The target is a MoaD/ThiS family protein from Methanocella.

Target sequence: MAVCVDIVGYARSLFDRPRYSFEARRGFTLKGLMEELSKLARPDFRKRIYDAATGKMNEHIAVFINSREARSLRGLDTELKDGDVVTILPPMAGG

Starting antibody Fv, with each chain numbered sequentially: VH: EVHLLESGGNLVQPGGSLRLSCAASGFTDILFIMSWVRQAPGKGLEWVSGVLVPNGKTDYADAVKGRFTITRDNSKNTLYLQMNSLRAEDTAIYYCAKMDILNYRLAFTSWGQGTLVTVSS VL: DIQMTQSPSSLSASVGDRVTITCQASQDILDDVAWYQQKPGKAPELRIYDASTLYTGVPSRFSGSGSGTDFTFTISSLQPEDIATYYCQQSFESPFTFGPGTKVDIK

Co-folded model of the target and the binder:
Amino acid sequence: MAVCVDIVGYARSLFDRPRYSFEARRGFTLKGLMEELSKLARPDFRKRIYDAATGKMNEHIAVFINSREARSLRGLDTELKDGDVVTILPPMAGG
Amino acid sequence: EVHLLESGGNLVQPGGSLRLSCAASGFTDILFIMSWVRQAPGKGLEWVSGVLVPNGKTDYADAVKGRFTITRDNSKNTLYLQMNSLRAEDTAIYYCAKMDILNYRLAFTSWGQGTLVTVSS
Amino acid sequence: DIQMTQSPSSLSASVGDRVTITCQASQDILDDVAWYQQKPGKAPELRIYDASTLYTGVPSRFSGSGSGTDFTFTISSLQPEDIATYYCQQSFESPFTFGPGTKVDIK
């Protein structure tokens, strides 16, 4: 019934809460989740995490769906299911 | 219980190379940062390098960029630090440390006992 | 890179005294501060994380507070086994920098 997102490290400076939940509707993708987060986030989210206007993720941010990095799945097109936990981690700056 | 054991510290001449190892065990975590933290004699702690598990992204302190390389062998749960072009200021005890997510923040929860690197002519 | 400073660099106090150490970050780091204790000849050990939370098994005489740029570590009643150097560390972003340390002795 829900997809959760955990926000870790400096990414927390962009939000009021470290954790949000969203309804796990059919066809709900990581892209859809990032668009919902962009509505909740402070303005720097666009530059630092995800730009909703271009549909592009910051390439240095690690996003995990449960234990697997989204880039090893279908990236932003990865469908999210009831019980999934998405973790957004700050970059290791060297990347 | 987490155990971290460093090895490979030695006496080397300036310009030399060493490889440090850290054998890690006692955990099943899949998302954490492994790091090297050093301490020069009589000085404070200095973060040297880290690697994010599982994606392998790395970062380095400016003082060691281009000279040191952190790697991890996932199959052996072993962390390495390749140190090249060593200088006298690299003389330190090198600690292996595991950085975990605690309540959405990062902290070093486990430390090895360290391995001594001495760079001297 | 985020610079961390500490005050004082060293102190001596009597058993039972309240000890206070301060730490400052060069920018707002929320509450992403940890405090470590390092006894002579030993590896550091985590005492406080997220600025104010005691790590498992840490005695209640240790405490932490602060957010933003200013942080405080307190030992409410100094004990002989608390002789150590104490480090703050920001975990907000890499490189994950440490303060210079505060050496605590018993007079």

All structures and binding changes here come from a model's predictions for each variant, and none has been measured.

The first candidate carries heavy-chain I101Y, in CDR-H3, and computed binding goes down. The isoleucine lies against the target's V8 and L89, and the tyrosine reaches the same residues. A compact aliphatic side chain may suit this greasy patch better than a broad ring with a polar tip. The starting design remains the baseline.

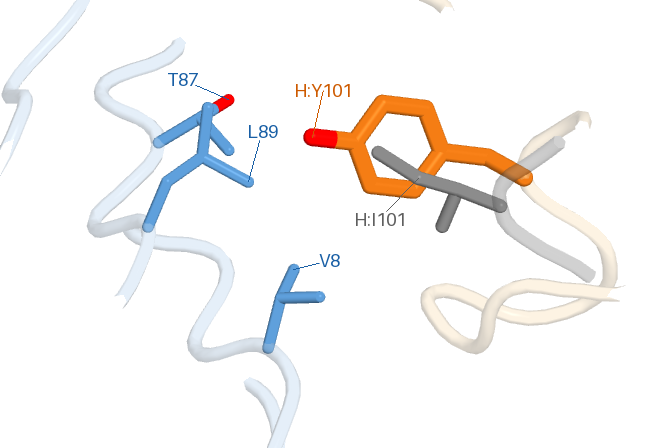
Heavy-chain I101Y beside target V8, T87 and L89, with the old side chain in gray, the new one in orange and the target's residues in blue. In every panel, a dashed line is a polar contact in that particular model; some don't hold up in repeat predictions, and the text doesn't count them.

Next come light-chain D32L in CDR-L1 and F92Y in CDR-L3, and predicted affinity increases. Position 32 trades a salt bridge with the target's R12 for nonpolar contact with its G9. The new tyrosine keeps the phenylalanine's backbone hydrogen bond and side-chain contact with target Y10, though it loses S13. Covering the surface near G9 may be worth more than the charge pair, but this candidate cannot separate the edits. Both join the baseline.

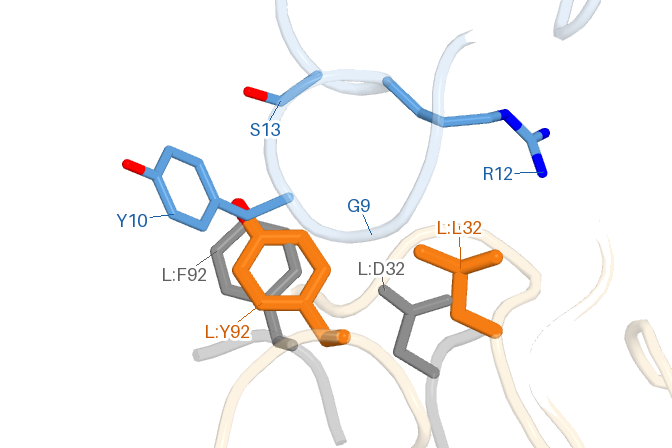
Light-chain D32L and F92Y with target G9, Y10, R12 and S13.

Heavy-chain L52Y, in CDR-H2, is predicted to be damaging. The leucine touches the target's F64 and L89. The tyrosine keeps L89 and reaches A62 and M92, but gives up F64, so its bulk may fit poorly here. The leucine stays.

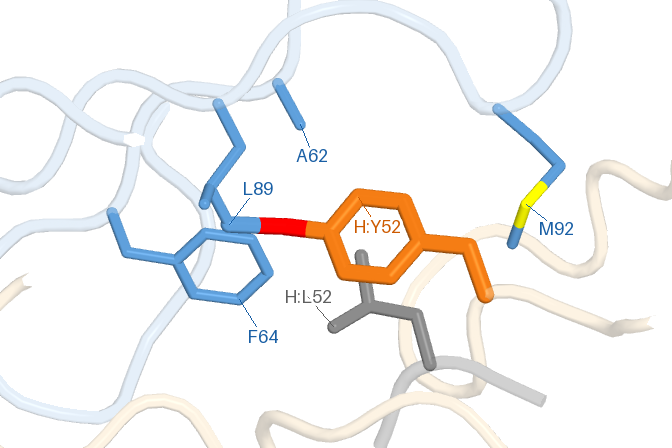
Heavy-chain L52Y among target A62, F64, L89 and M92.

With heavy-chain L31I and light-chain D31S and S94W, computed binding goes down sharply. In CDR-H1, the leucine spans the target's F64, T87 and L89, whereas isoleucine reaches only F64. Light-chain S31 replaces a salt bridge to target R12 with a hydrogen bond, while light-chain D50 picks up a bridge to that arginine.

In CDR-L3, the tryptophan gains contact with target M92 and A93 and a backbone hydrogen bond to M92, but light-chain Y92 loses its backbone bond to target Y10. Thinner hydrophobic packing and a displaced loop are both plausible causes. None of these edits is kept.

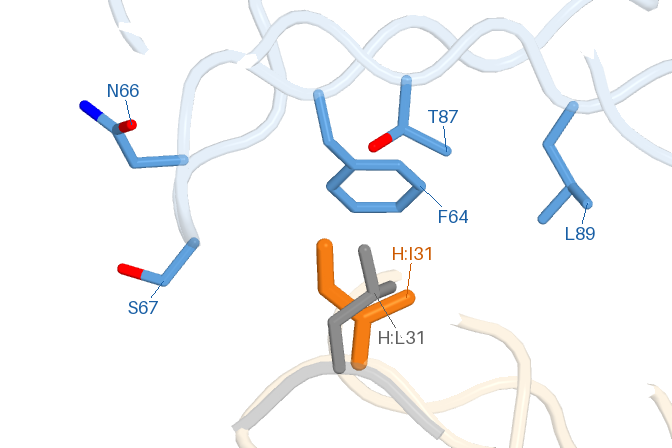
Heavy-chain L31I near target F64, S67, T87 and L89.

Pairing heavy-chain L31T and I33L in CDR-H1 also brings a large decrease in predicted affinity. The threonine touches the target's F64 and hydrogen-bonds to its S67 backbone, but loses T87 and L89. Position 33 meets target M92 with either side chain. Both replacements of heavy-chain L31 have shed the same contacts, which suggests that leucine's reach matters, although neither was tried alone. The baseline stands.

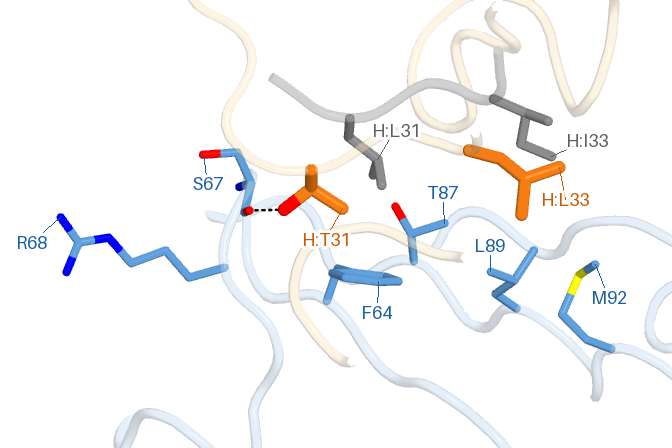
Heavy-chain L31T and I33L with target F64, S67, T87, L89 and M92.

Heavy-chain G50A together with light-chain Y92D is predicted to be damaging. Position 50, in CDR-H2, only grazes the target's M92 before and after. The visible change is at light-chain 92, where aspartate loses both the packing and the backbone hydrogen bond with target Y10. A short, charged side chain is probably a poor partner for that ring. Both edits are dropped.

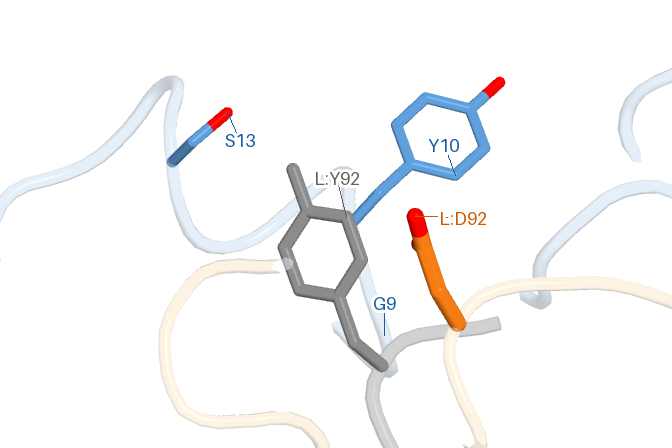
Light-chain Y92D beside target G9, Y10 and S13.

Heavy-chain Y104N, in CDR-H3, is predicted to be tolerated, with essentially no change. The tyrosine rests against the target's D6, P18 and R19, while the asparagine merely brushes that area. These contacts apparently contribute little. With nothing gained, the baseline keeps its tyrosine.

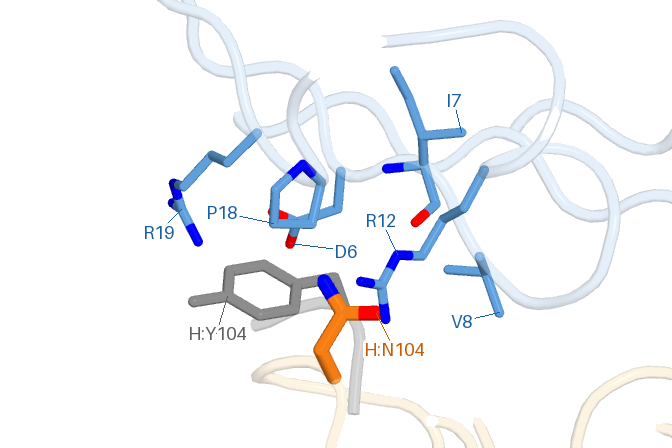
Heavy-chain Y104N near target D6, V8, R12, P18 and R19.

Computed binding goes up with heavy-chain I30L, in CDR-H1. Isoleucine and leucine both sit against the target's S67, so the contacts do not explain the gain. The edit is carried forward.

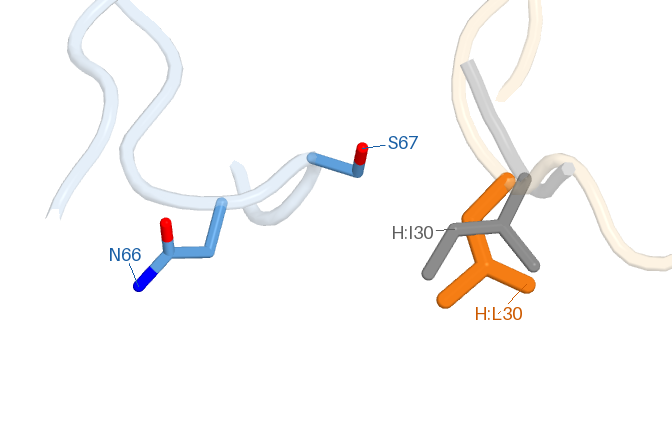
Heavy-chain I30L next to target N66 and S67.

Light-chain S94G is predicted to be advantageous. The serine hydrogen-bonds to the backbone of the target's M92, whereas the glycine only skims the target's tail from P91 to G94. Nearby, heavy-chain W47 gains contact with target A93, and heavy-chain D59 forms a hydrogen bond to the M92 backbone. Removing the side chain may let the tail settle between the two antibody chains. This becomes the baseline.

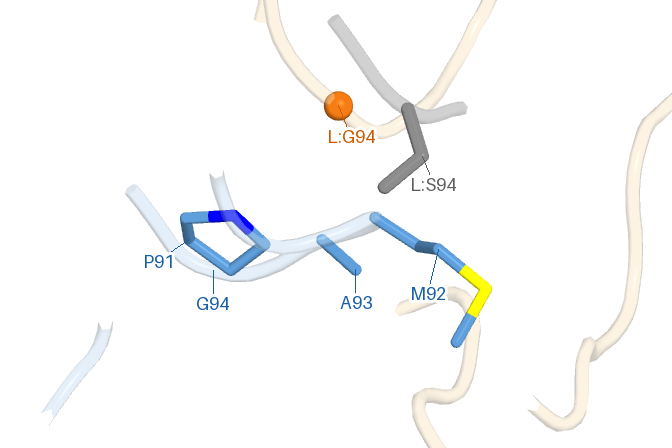
Light-chain S94G alongside target P91, M92, A93 and G94.

The next candidate combines heavy-chain L52P and R105P with light-chain V33L, and predicted affinity increases. P52 keeps the target's F64 and exchanges L89 for M92, while heavy-chain I33 picks up L89. In CDR-H3, R105 sat near the target's R12, a like charge. Proline removes that likely repulsion and lies against target V8.

Light-chain 33 has no stable contact with the target in either form, and heavy-chain N55 loses its hold on target E69. Charge relief and rearranged hydrophobic packing could both help, but no edit can be credited alone. All three are kept.

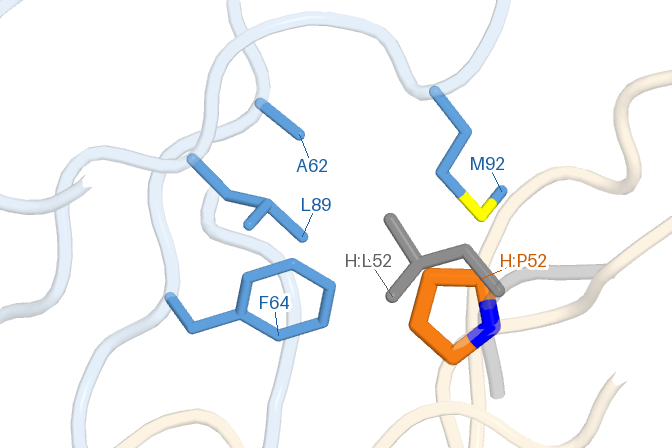
Heavy-chain L52P with target A62, F64, L89 and M92.

Light-chain P95Y, in CDR-L3, sends computed binding down. Like the proline, the tyrosine touches the target's A93, and it adds a backbone hydrogen bond to M92. However, light-chain G94 loses a backbone bond to the target's own G94, and heavy-chain P105 comes away from target V8. Proline may hold the loop in a shape that suits the tail, and it stays.

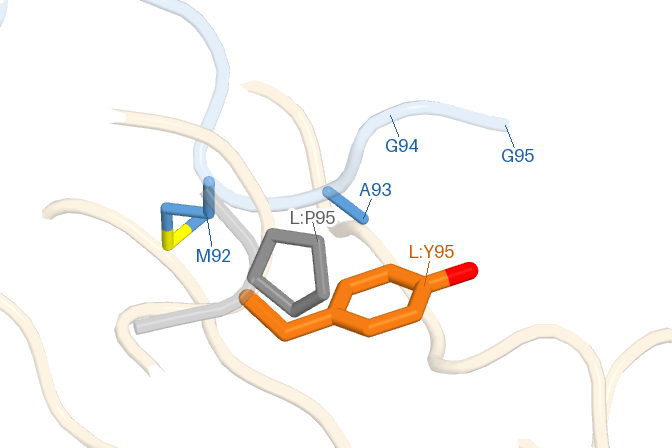
Light-chain P95Y beside target M92, A93, G94 and G95.

Predicted affinity is about the same after light-chain L30I, in CDR-L1. The leucine touches the target's R12 and S13, and the isoleucine only R12, so that S13 contact seems dispensable. The baseline is unchanged.

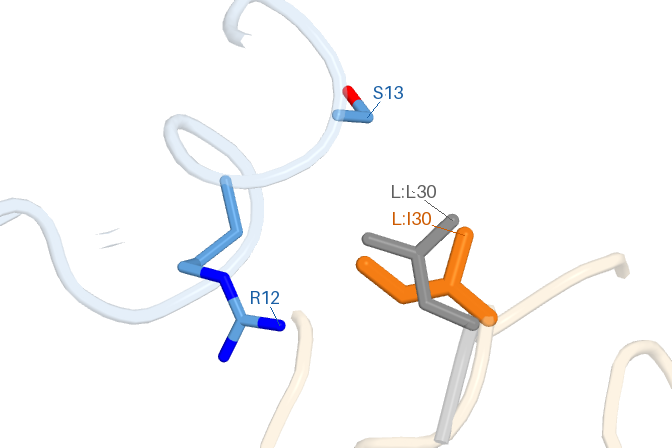
Light-chain L30I against target R12 and S13.

Heavy-chain I33T is predicted to be severely damaging. The isoleucine bridges the target's L89 and M92, but the smaller, more polar threonine retains only M92. Heavy-chain P52 also loses target F64, and heavy-chain P105 loses target V8. This single edit suggests that a full-sized hydrophobic side chain here supports the surrounding interface. The isoleucine is retained.

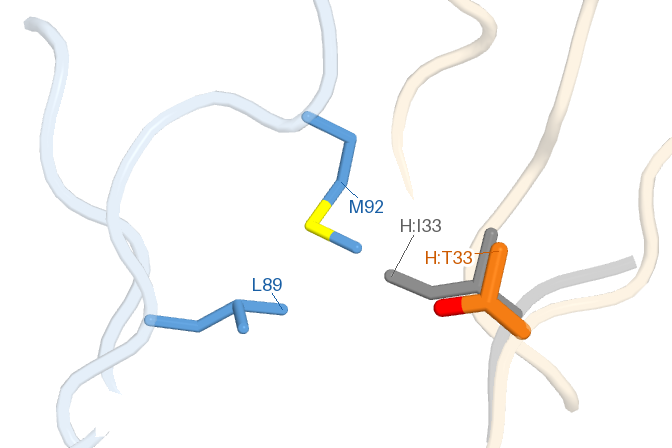
Heavy-chain I33T with target L89 and M92.

When heavy-chain P105A is combined with light-chain G94L and F96P, computed binding goes down steeply. The alanine loses the target's V8, and replacing F96 in CDR-L3 removes a ring from target M92. The new leucine touches M92 and shifts the backbone hydrogen bond from target G94 to A93, while heavy-chain I33 and P52 both lose M92. Dismantling the pocket around that methionine is a likely cause, though the edits are not separated. All are discarded.

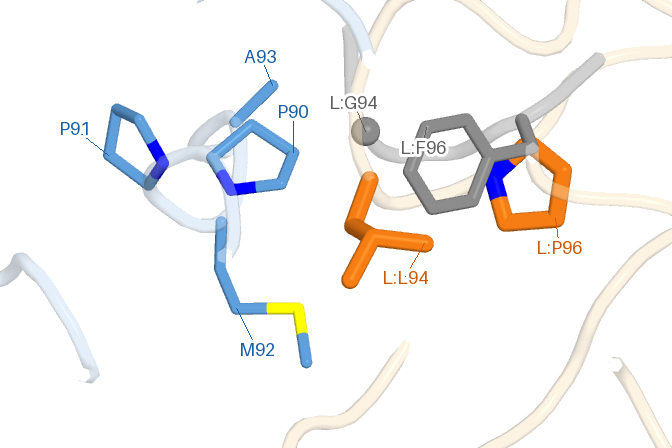
Light-chain G94L and F96P near target P90, P91, M92 and A93.

Light-chain L32D, Y92F and G94S restore three starting residues, and predicted affinity decreases greatly. The aspartate regains its salt bridge with the target's R12 in place of leucine's packing against G9 and R12. The phenylalanine holds on to target Y10 but loses S13. The serine touches target M92, yet the backbone bond to target G94 disappears, as do heavy-chain W47's contacts with M92 and A93. The salt bridge evidently cannot offset these losses, and the baseline holds.

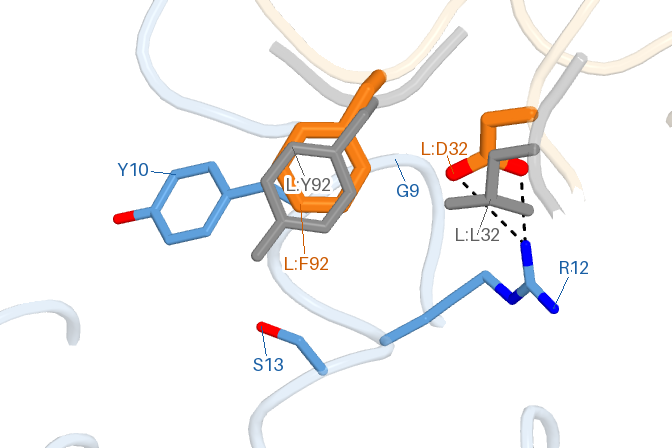
Light-chain L32D and Y92F with target G9, Y10, R12 and S13.

On its own, light-chain Y92L is predicted to be damaging. Leucine preserves the backbone hydrogen bond and contact with the target's Y10, but loses the tyrosine's packing and hydrogen bond with S13. Heavy-chain P105 also slips off target V8. A flat ring may cover this surface better than a branched chain, and the tyrosine remains.

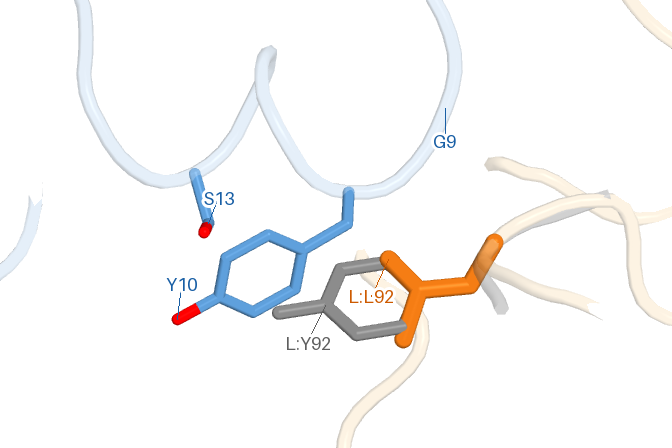
Light-chain Y92L beside target G9, Y10 and S13.

Computed binding goes down with heavy-chain I33V and P54A plus light-chain E93D. The valine keeps the target's M92 but loses L89, as threonine did. In CDR-H2, position 54 moves from target S67 to F64. In CDR-L3, the aspartate still touches target Y10 but lacks glutamate's salt bridge to R48. Shortened side chains may simply fall short of their partners, though the share of each edit is unknown. None is adopted.

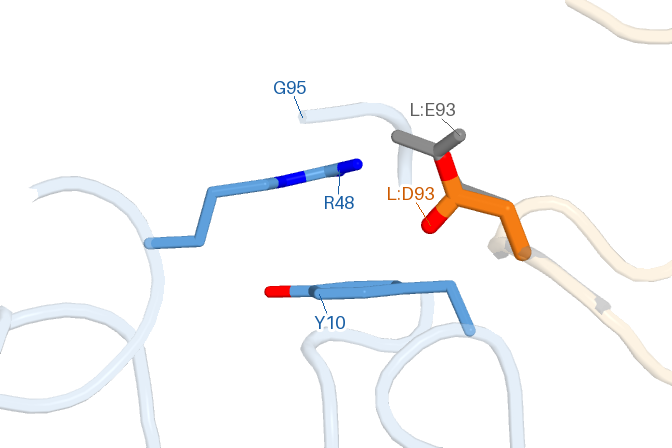
Light-chain E93D with target Y10, R48 and G95.

Light-chain Y92F alone is predicted to be tolerated, with no clear change. Phenylalanine keeps the backbone bond to the target's Y10 and the packing against Y10 and S13, losing only the hydrogen bond to S13. The ring therefore seems to matter more than the hydroxyl. This also points to light-chain D32L as the likelier source of the earlier paired gain, although the background has since changed. The baseline keeps Y92.

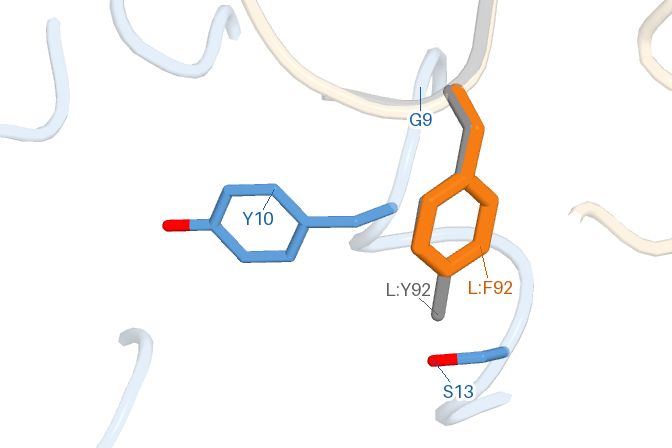
Light-chain Y92F next to target G9, Y10 and S13.

The best design carries heavy-chain I30L, L52P and R105P and light-chain D32L, V33L, F92Y and S94G. Its predicted affinity is far higher than that of the starting design, and its interface is modelled with confidence.

Final sequence: VH: EVHLLESGGNLVQPGGSLRLSCAASGFTDLLFIMSWVRQAPGKGLEWVSGVPVPNGKTDYADAVKGRFTITRDNSKNTLYLQMNSLRAEDTAIYYCAKMDILNYPLAFTSWGQGTLVTVSS VL: DIQMTQSPSSLSASVGDRVTITCQASQDILDLLAWYQQKPGKAPELRIYDASTLYTGVPSRFSGSGSGTDFTFTISSLQPEDIATYYCQQSYEGPFTFGPGTKVDIK

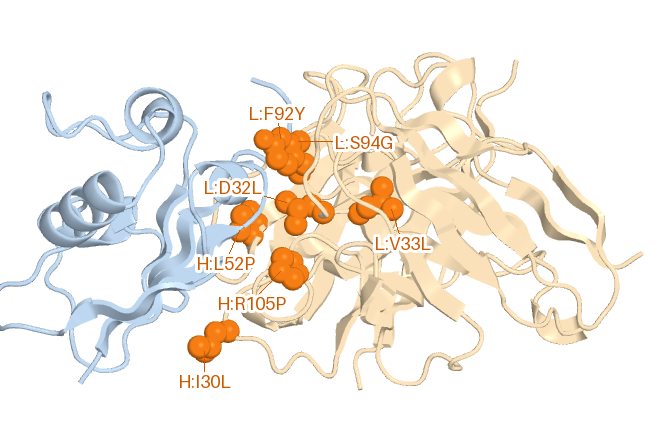
The whole final complex, with the target in pale blue, the binder in pale orange and the side chains that differ from the start as orange spheres.

For this target, the predictions favor well-fitted hydrophobic side chains over V8, F64, T87, L89 and M92. Heavy-chain I33 has the clearest support, alongside L31 and the P52 and P105 that arrived together. Leucine is preferred to isoleucine at heavy-chain 30. Tyrosine is disfavored at heavy-chain 52 and 101, as are smaller residues at heavy-chain 33.

The target's tail appears to want room and a nonpolar lining, provided by light-chain G94, P95 and F96 with heavy-chain W47, while heavy-chain D59 bonds to its backbone. The predictions argue against adding bulk at light-chain 94 or 95.

Around the target's G9 to S13, they favor an aromatic ring at light-chain 92 and probably leucine at light-chain 32, with light-chain E93 long enough to reach target R48. A positive charge near target R12 seems best avoided, but salt bridges to that arginine appear in several candidates with lower computed binding and look like a poor substitute for close packing.